The target is ubiquitin-related modifier 1: MSGLVSVKVEFSGGLELLFDNQRSHRVSVPSHVSTSGKKTLNNNEGTDAGEGRPADLAHLILWLRDNLLKEREELFVENGTVRPGILVLVNDTDWELEGEGDYQLRDGDDIVFISTLHGG

The starting antibody Fv, numbered sequentially along each chain: VH: EVQLVESGAEVKKPGSSVKVSCKASGGSSEIVAVSWVRQAPGQGLEWMGRIIHTYDVTRYAQKFQGRVTITADESTSTAYMELSSLRSEDTAVYYCARYGLDLFDVESNYWGQGTTVTVSS VL: QSALTQPASVSGSLGQSVTISCTGTSSDGGTDSPVSWYQQHPGKAPNLMIYDTTRPSGVSNRFSGSKSGNTASLTISGLQAEDEADYYCSSITGKNVMVFGGGTKLTVL

In silico complex, binder last:
Amino acid sequence: MSGLVSVKVEFSGGLELLFDNQRSHRVSVPSHVSTSGKKTLNNNEGTDAGEGRPADLAHLILWLRDNLLKEREELFVENGTVRPGILVLVNDTDWELEGEGDYQLRDGDDIVFISTLHGG
Amino acid sequence: EVQLVESGAEVKKPGSSVKVSCKASGGSSEIVAVSWVRQAPGQGLEWMGRIIHTYDVTRYAQKFQGRVTITADESTSTAYMELSSLRSEDTAVYYCARYGLDLFDVESNYWGQGTTVTVSS
Amino acid sequence: QSALTQPASVSGSLGQSVTISCTGTSSDGGTDSPVSWYQQHPGKAPNLMIYDTTRPSGVSNRFSGSKSGNTASLTISGLQAEDEADYYCSSITGKNVMVFGGGTKLTVL
């Protein structure tokens, strides 16, 4: 039991260019997030899984910004969440129906980020 | 280059429904994302909703929630907007607009010619 | 839903510059949202002129967009007669729903 949760992340609508032009990523994040206010870093280092709260989609978004994003973070994150105009799918379901950033990550989840150019 | 051709003008009675089509032709015929925007005579633009067909994700403006359905058929490169329970204030020109999903290349300037829908008793 | 406020009309003389404002409320996060600008000539479909601050290919560099606080601006320099049209701003809410401003009629004198 690694104390990590492994998810598949996909970027679309040009977002993949901000991630070294790679559309699909398999990432492992700590299964629990510290409640101390410090950022949880390092996709390969386990944290103490017996502390904090389960990792959620909001944490994953910030983890992606801090660990995989190569440039232009203002095109991905704004005010601690995805920029308006980015749609998020969780296992083929709009994240709006799954609790948005409060969705608790599960091992094997498929997460898709889609940028839209028509302002919507 | 892509052209969007909408179905012809319609005259409808109150309480009925209308289904407007928007067919892509020319260059790339893929339906990627399509918005529907209407404009009543002498009025401004009003966004009705959008489908991102690649991911089957739809959003509707609150005003139209429950009355509008937006769909797409990739096999015919055609998007549709159906508005039910028509009223006289639904008299407008209905536009479709198609967008690509390219964050760094804002090529979203493909609009249909507009479909006039007249709702009269 | 955010309300976007535009002036009903603006005017300018040939060769001058005009700026059209678009002011939103902060109901869903205000200044975070990208603002787009559309030009519409009578009887025609709208054209996208600016997405956020980016100009699509084929749009004249006389058109530029900017944003400060809750206000986005479309600036048209070197006014030409064909710039006479209606201009709409649009924005996306935090629920990924698009709204349009009321539109601004530009008259070129």

Every structure and effect described here is computed rather than measured.

## Round 1: VH 59 and VL 95

VH Arg59 forms salt bridges with target Asp94 and Glu96, while VL Lys95 grazes target Glu100. With VH Arg59→Gln and VL Lys95→His, would the binder hold on more firmly?

Yes, it is predicted to, and this becomes the working design. VH Gln59 rests on target Leu87, and VL His95 hydrogen-bonds to target Glu96. These contacts may outweigh the lost salt bridges, though neither replacement can be credited alone.

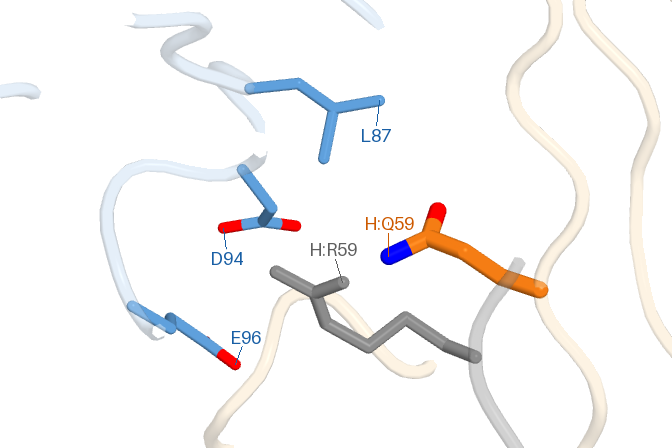
VH Arg59→Gln beside target Leu87, Asp94 and Glu96, with the old side chain gray, the new one orange and the target's residues blue. Each close-up shows one of several predicted models, with close polar atoms joined by dashes; the text goes by what most predictions agree on, which may be fewer bonds.

## Round 2: VH 57 and VL 52

VH Val57 sits against target Leu89, and VL Asp52 forms a salt bridge with target Arg83. Are VH Val57→Ala and VL Asp52→Asn together predicted to strengthen or weaken binding?

They are predicted to weaken it greatly, and the working design stays. No reliable bound structure emerges, so we can only suspect lost hydrophobic contact, the lost charge pair, or both.

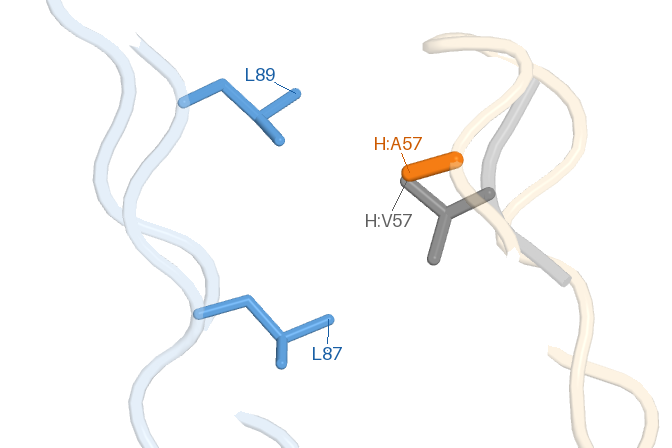
VH Val57→Ala beside target Leu87 and Leu89.

## Round 3: VH 57 and VL 34

VH Val57 touches target Leu89, and VL Pro34 leans on target Arg83. Do VH Val57→Leu and VL Pro34→Glu do anything to binding at all?

Yes, predicted binding falls sharply, and both are dropped. VH Leu57 still meets target Leu89, and VL Glu34 gains a salt bridge to target Arg83. However, VH Gln59 leaves target Leu87, and VL Asp32 loses a hydrogen bond to target Asn79. The loops may shift, but the contacts hardly explain so large a loss.

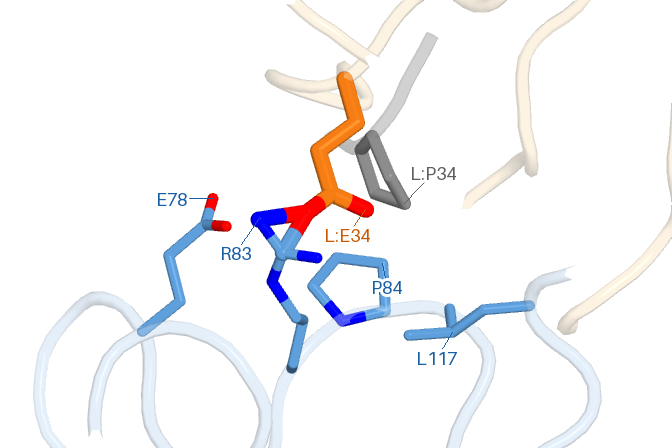
VL Pro34→Glu among target Glu78, Arg83, Pro84 and Leu117.

## Round 4: VH 50

VH Arg50, in CDR-H2, lies against target Thr116. What do you think: does VH Arg50→His leave the target more firmly bound than the working design does?

No, the modelled hold is far weaker, so arginine stays. The complex cannot be placed with confidence. Perhaps histidine's short, stiff side chain lacks the necessary reach.

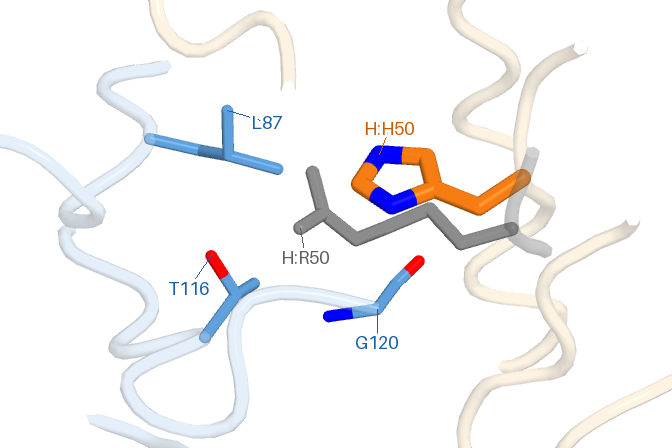
VH Arg50→His near target Leu87, Thr116 and Gly120.

## Round 5: VL 92

VL Ile92, in CDR-L3, covers target Pro84 and Gly85. Would VL Ile92→Leu give a firmer grip?

No, the predicted grip is looser, and isoleucine remains. VL Leu92 keeps target Pro84 but loses Gly85, suggesting that branching near the backbone fits this target loop better.

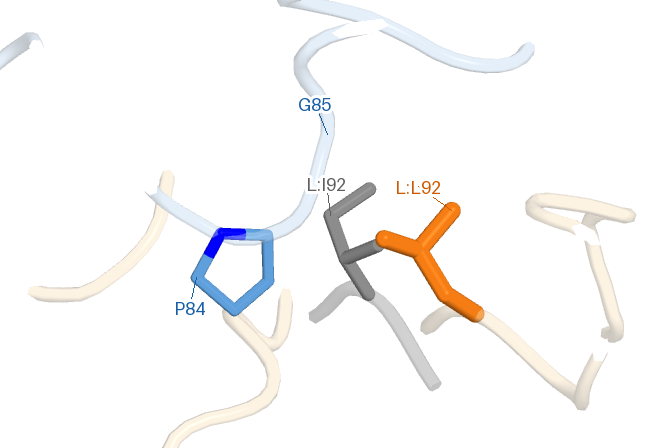
VL Ile92→Leu beside target Pro84 and Gly85.

## Round 6: VH 103 and VL 98

VH Leu103, in CDR-H3, nestles among target Gly14, Leu18, Leu75 and Leu117, while VL Met98 touches target Gly119. Should we expect VH Leu103→Met with VL Met98→Arg to strengthen or weaken binding?

The prediction is stronger binding, and both join the working design. VH Met103 makes a backbone hydrogen bond with target Gly13 and reaches Leu15 and His118. VL Arg98 hydrogen-bonds to the backbone of Leu117 and Gly119 in the target's tail. Methionine's flexibility and arginine's hydrogen-bond donors could each contribute.

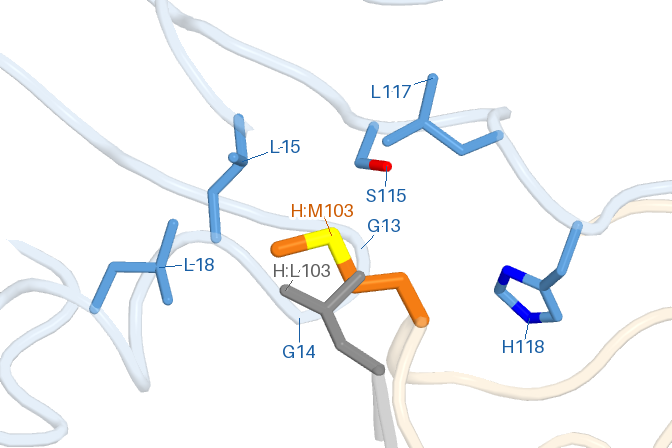
VH Leu103→Met among target Gly13, Gly14, Leu15, Leu18, Leu117 and His118.

## Round 7: VH 50 and VL 51

VH Arg50 meets target Thr116, and the framework residue VL Tyr51 lies against target Leu117 and His118. Do VH Arg50→Gln and VL Tyr51→Lys make any difference?

Yes, they weaken computed binding, and neither is kept. VH Gln50 only brushes target Thr116, and VL Lys51 retains target His118 but loses Leu117. Shorter reach or the missing aromatic face may be responsible.

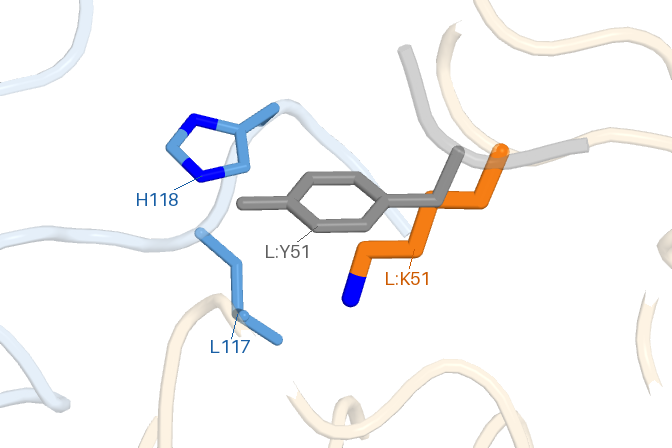
VL Tyr51→Lys beside target Leu117 and His118.

## Round 8: VH 50 and VH 103

VH Arg50 rests on target Thr116, while VH Met103 touches target Leu15, Leu18 and Leu75, among others. Would you say VH Arg50→Val with VH Met103→Asn holds the target more firmly than the working design?

No, far less firmly in the prediction, so both are set aside. Without a trustworthy bound structure, we can only infer that valine is too short, or asparagine too polar for those leucines.

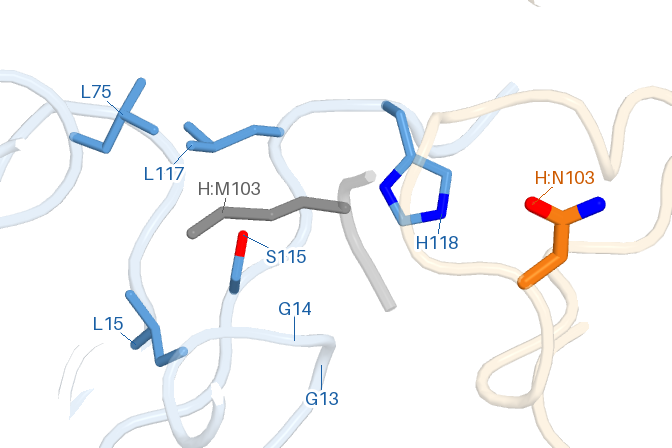
VH Met103→Asn, overlaid on the earlier design's pose, near target Gly13, Gly14, Leu15, Leu75 and His118.

## Round 9: VH 103 and VL 32

Besides its packing, VH Met103 shares a backbone hydrogen bond with target Gly13, and VL Asp32 sits near the similarly charged target Glu78. Would VH Met103→Ile and VL Asp32→Ile tighten the hold?

No, the modelled hold loosens, and the working design stands. VH Ile103 loses the bond to target Gly13 and contact with Leu15 and His118, while VL Ile32 finds no lasting partner. Isoleucine may fit this hollow less well, outweighing any relief from repulsion.

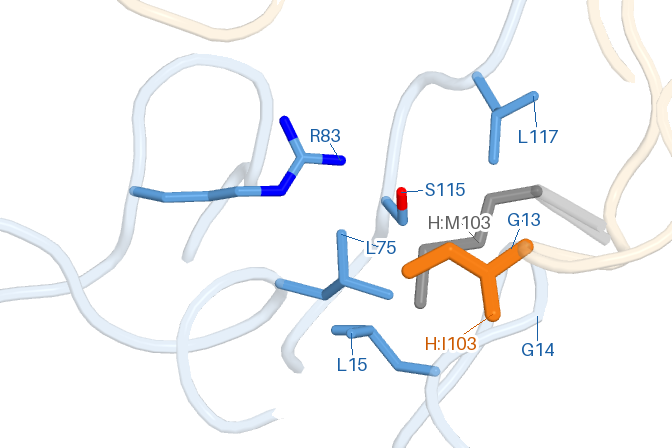
VH Met103→Ile among target Gly13, Gly14, Leu15, Leu75 and Leu117.

## Round 10: VH 55

VH Tyr55, in CDR-H2, hydrogen-bonds to target Glu10 and Ser12 and lies across Leu89, Val112 and Ile114 on the target's strands. Is VH Tyr55→Gly predicted to strengthen or weaken binding?

It is predicted to weaken it severely, so tyrosine stays. No dependable arrangement of the complex appears, plausibly because glycine offers neither a ring for packing nor a hydroxyl for bonding.

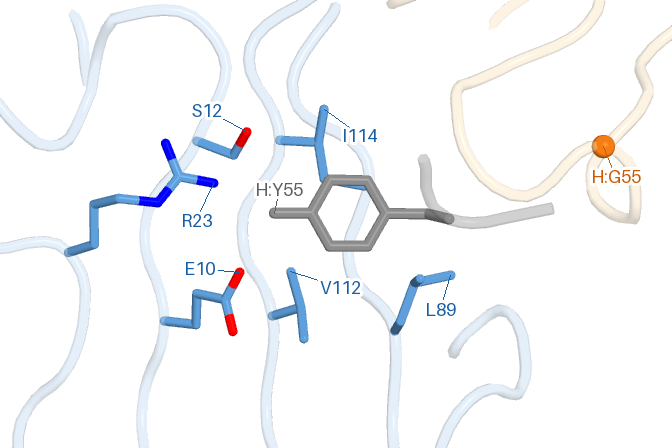
VH Tyr55→Gly, overlaid on the earlier design's pose, near target Glu10, Ser12, Leu89, Val112 and Ile114.

## Round 11: VH 102

VH Asp102, in CDR-H3, touches target Leu17 and hydrogen-bonds through its backbone to target His118. Does VH Asp102→Asn change anything?

Yes, predicted binding strengthens, and the working design takes it. The backbone bond persists, the contact with target Leu17 goes, and VL Ser33 gains a hydrogen bond to target Arg83. The local contacts explain little, but removing the charge while keeping the shape may suit the loop.

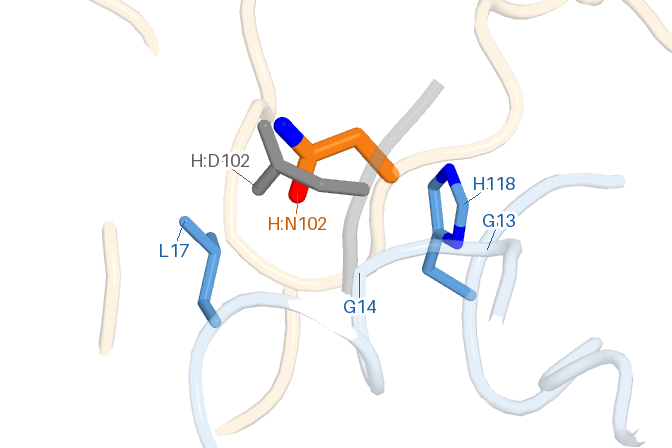
VH Asp102→Asn near target Gly13, Gly14, Leu17 and His118.

## Round 12: VH 102

VH Asn102 now supplies that backbone bond to target His118. What is your guess: does VH Asn102→Phe leave the target more firmly bound?

No, the computed hold is much weaker, and asparagine remains. VH Phe102 merely skims target His118, and neighbouring VH Met103 loses its bond to target Gly13. The bulky ring probably displaces the loop's backbone.

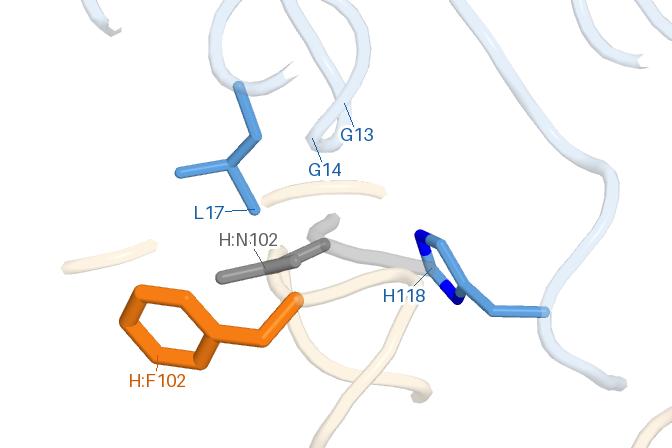
VH Asn102→Phe near target Gly13, Gly14, Leu17 and His118.

## Round 13: VH 55

VH Tyr55 still spans target Glu10, Ser12, Leu89, Val112 and Ile114. With VH Tyr55→Gln, would the binder hold on more firmly?

No, it is predicted to hold far less firmly, and the replacement is discarded. VH Gln55 keeps only target Ile114. Glutamine can form hydrogen bonds, but apparently cannot match tyrosine's reach and broad face.

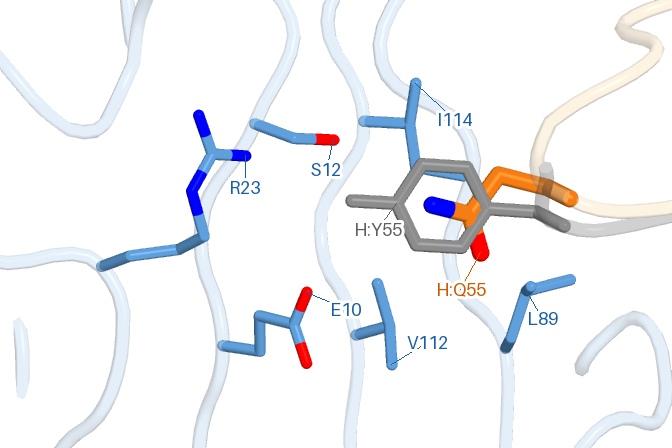
VH Tyr55→Gln among target Glu10, Ser12, Leu89, Val112 and Ile114.

## Round 14: VL 32 and VL 98

VL Asp32 now lightly touches target Glu78 and Arg83, while VL Arg98 hydrogen-bonds along the target's backbone from Thr116 to Gly119. Will VL Asp32→Leu with VL Arg98→Met strengthen or weaken predicted binding?

Predicted binding weakens, and neither is carried forward. VL Leu32 makes no stable contact, and VL Met98 only grazes target Gly119 and Gly120. Losing arginine's bonds seems the likelier cause, though the pairing leaves that open.

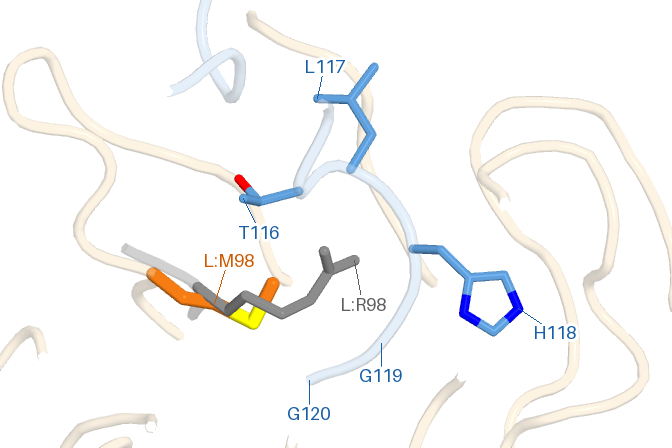
VL Arg98→Met beside target Thr116 through Gly120.

## Round 15: VH 109 and VL 94

VH Asn109 just reaches target Gly119 and Gly120, and VL Gly94 has no consistent target contact. Do VH Asn109→Glu and VL Gly94→Ser affect binding at all?

Yes, they strengthen modelled binding, and both enter the working design. VH Glu109 presses on target Gly119 and hydrogen-bonds to the backbone of target Gly120, which VL Tyr38 now bonds to as well. VL Ser94 brushes target Pro84. A better-held tail may explain the gain, though neither replacement is tested alone.

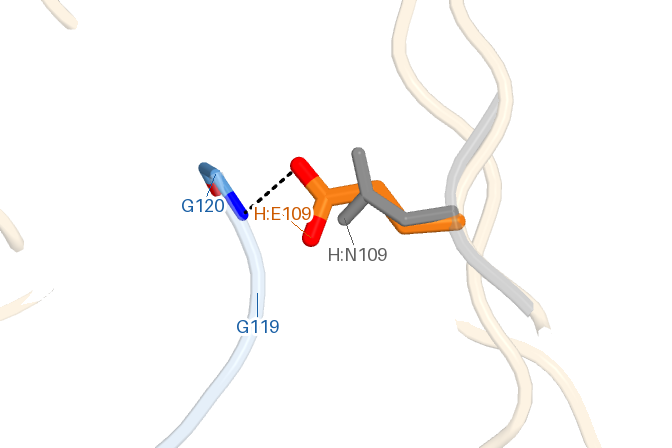
VH Asn109→Glu beside target Gly119 and Gly120.

## Round 16: VH 109 and VL 96

VH Glu109 engages target Gly119 and Gly120, while VL Asn96 bonds to the backbone of target Gly85 and touches target Leu87. Do you expect VH Glu109→Pro with VL Asn96→Glu to bind more firmly than the working design?

The prediction is a less firm hold, so neither is adopted. VL Glu96 preserves its predecessor's contacts, but VH Pro109 lets go of the tail, and VH Asn102 loses its bond to target His118. Proline may reshape CDR-H3.

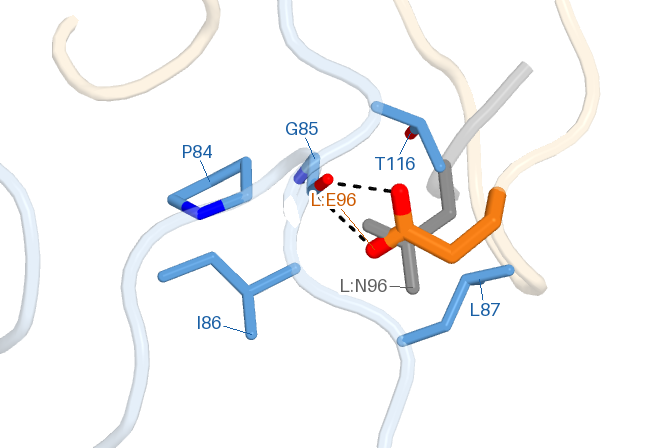
VL Asn96→Glu among target Pro84, Gly85, Ile86 and Leu87.

## What does this target want?

The best design comes from round 15 and is predicted to bind far more strongly than the start. It carries VH Arg59→Gln, Asp102→Asn, Leu103→Met and Asn109→Glu, with VL Gly94→Ser, Lys95→His and Met98→Arg.

Its sequence is: VH: EVQLVESGAEVKKPGSSVKVSCKASGGSSEIVAVSWVRQAPGQGLEWMGRIIHTYDVTQYAQKFQGRVTITADESTSTAYMELSSLRSEDTAVYYCARYGLNMFDVESEYWGQGTTVTVSS VL: QSALTQPASVSGSLGQSVTISCTGTSSDGGTDSPVSWYQQHPGKAPNLMIYDTTRPSGVSNRFSGSKSGNTASLTISGLQAEDEADYYCSSITSHNVRVFGGGTKLTVL

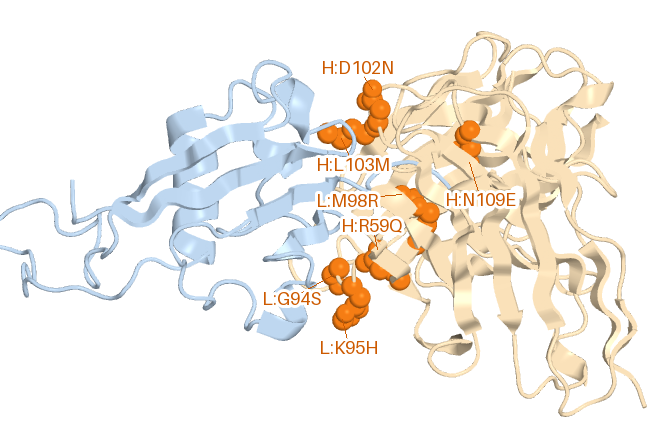
The whole final complex, with the target pale blue, the binder pale orange and side chains that differ from the start as orange spheres.

On the target's strands, the predictions favor tyrosine's ring and hydroxyl at VH 55, accompanied by VH Val57 and Gln59. Against the target's helical leucines, they favor hydrophobic VH Met103 and Phe104, next to a small, neutral VH Asn102. The target's tail appears to want hydrogen bonds to its backbone, from VL Arg98 and VH Glu109, with packing from long VH Arg50 and aromatic VL Tyr51. VL Ile92 suits the loop at target Gly85.

The predictions argue against shortening VH Arg50, removing the ring of VH Tyr55, putting a bulky ring at VH 102 or moving the branch of VL Ile92. These lessons rest on single replacements, while those drawn from pairs are less certain.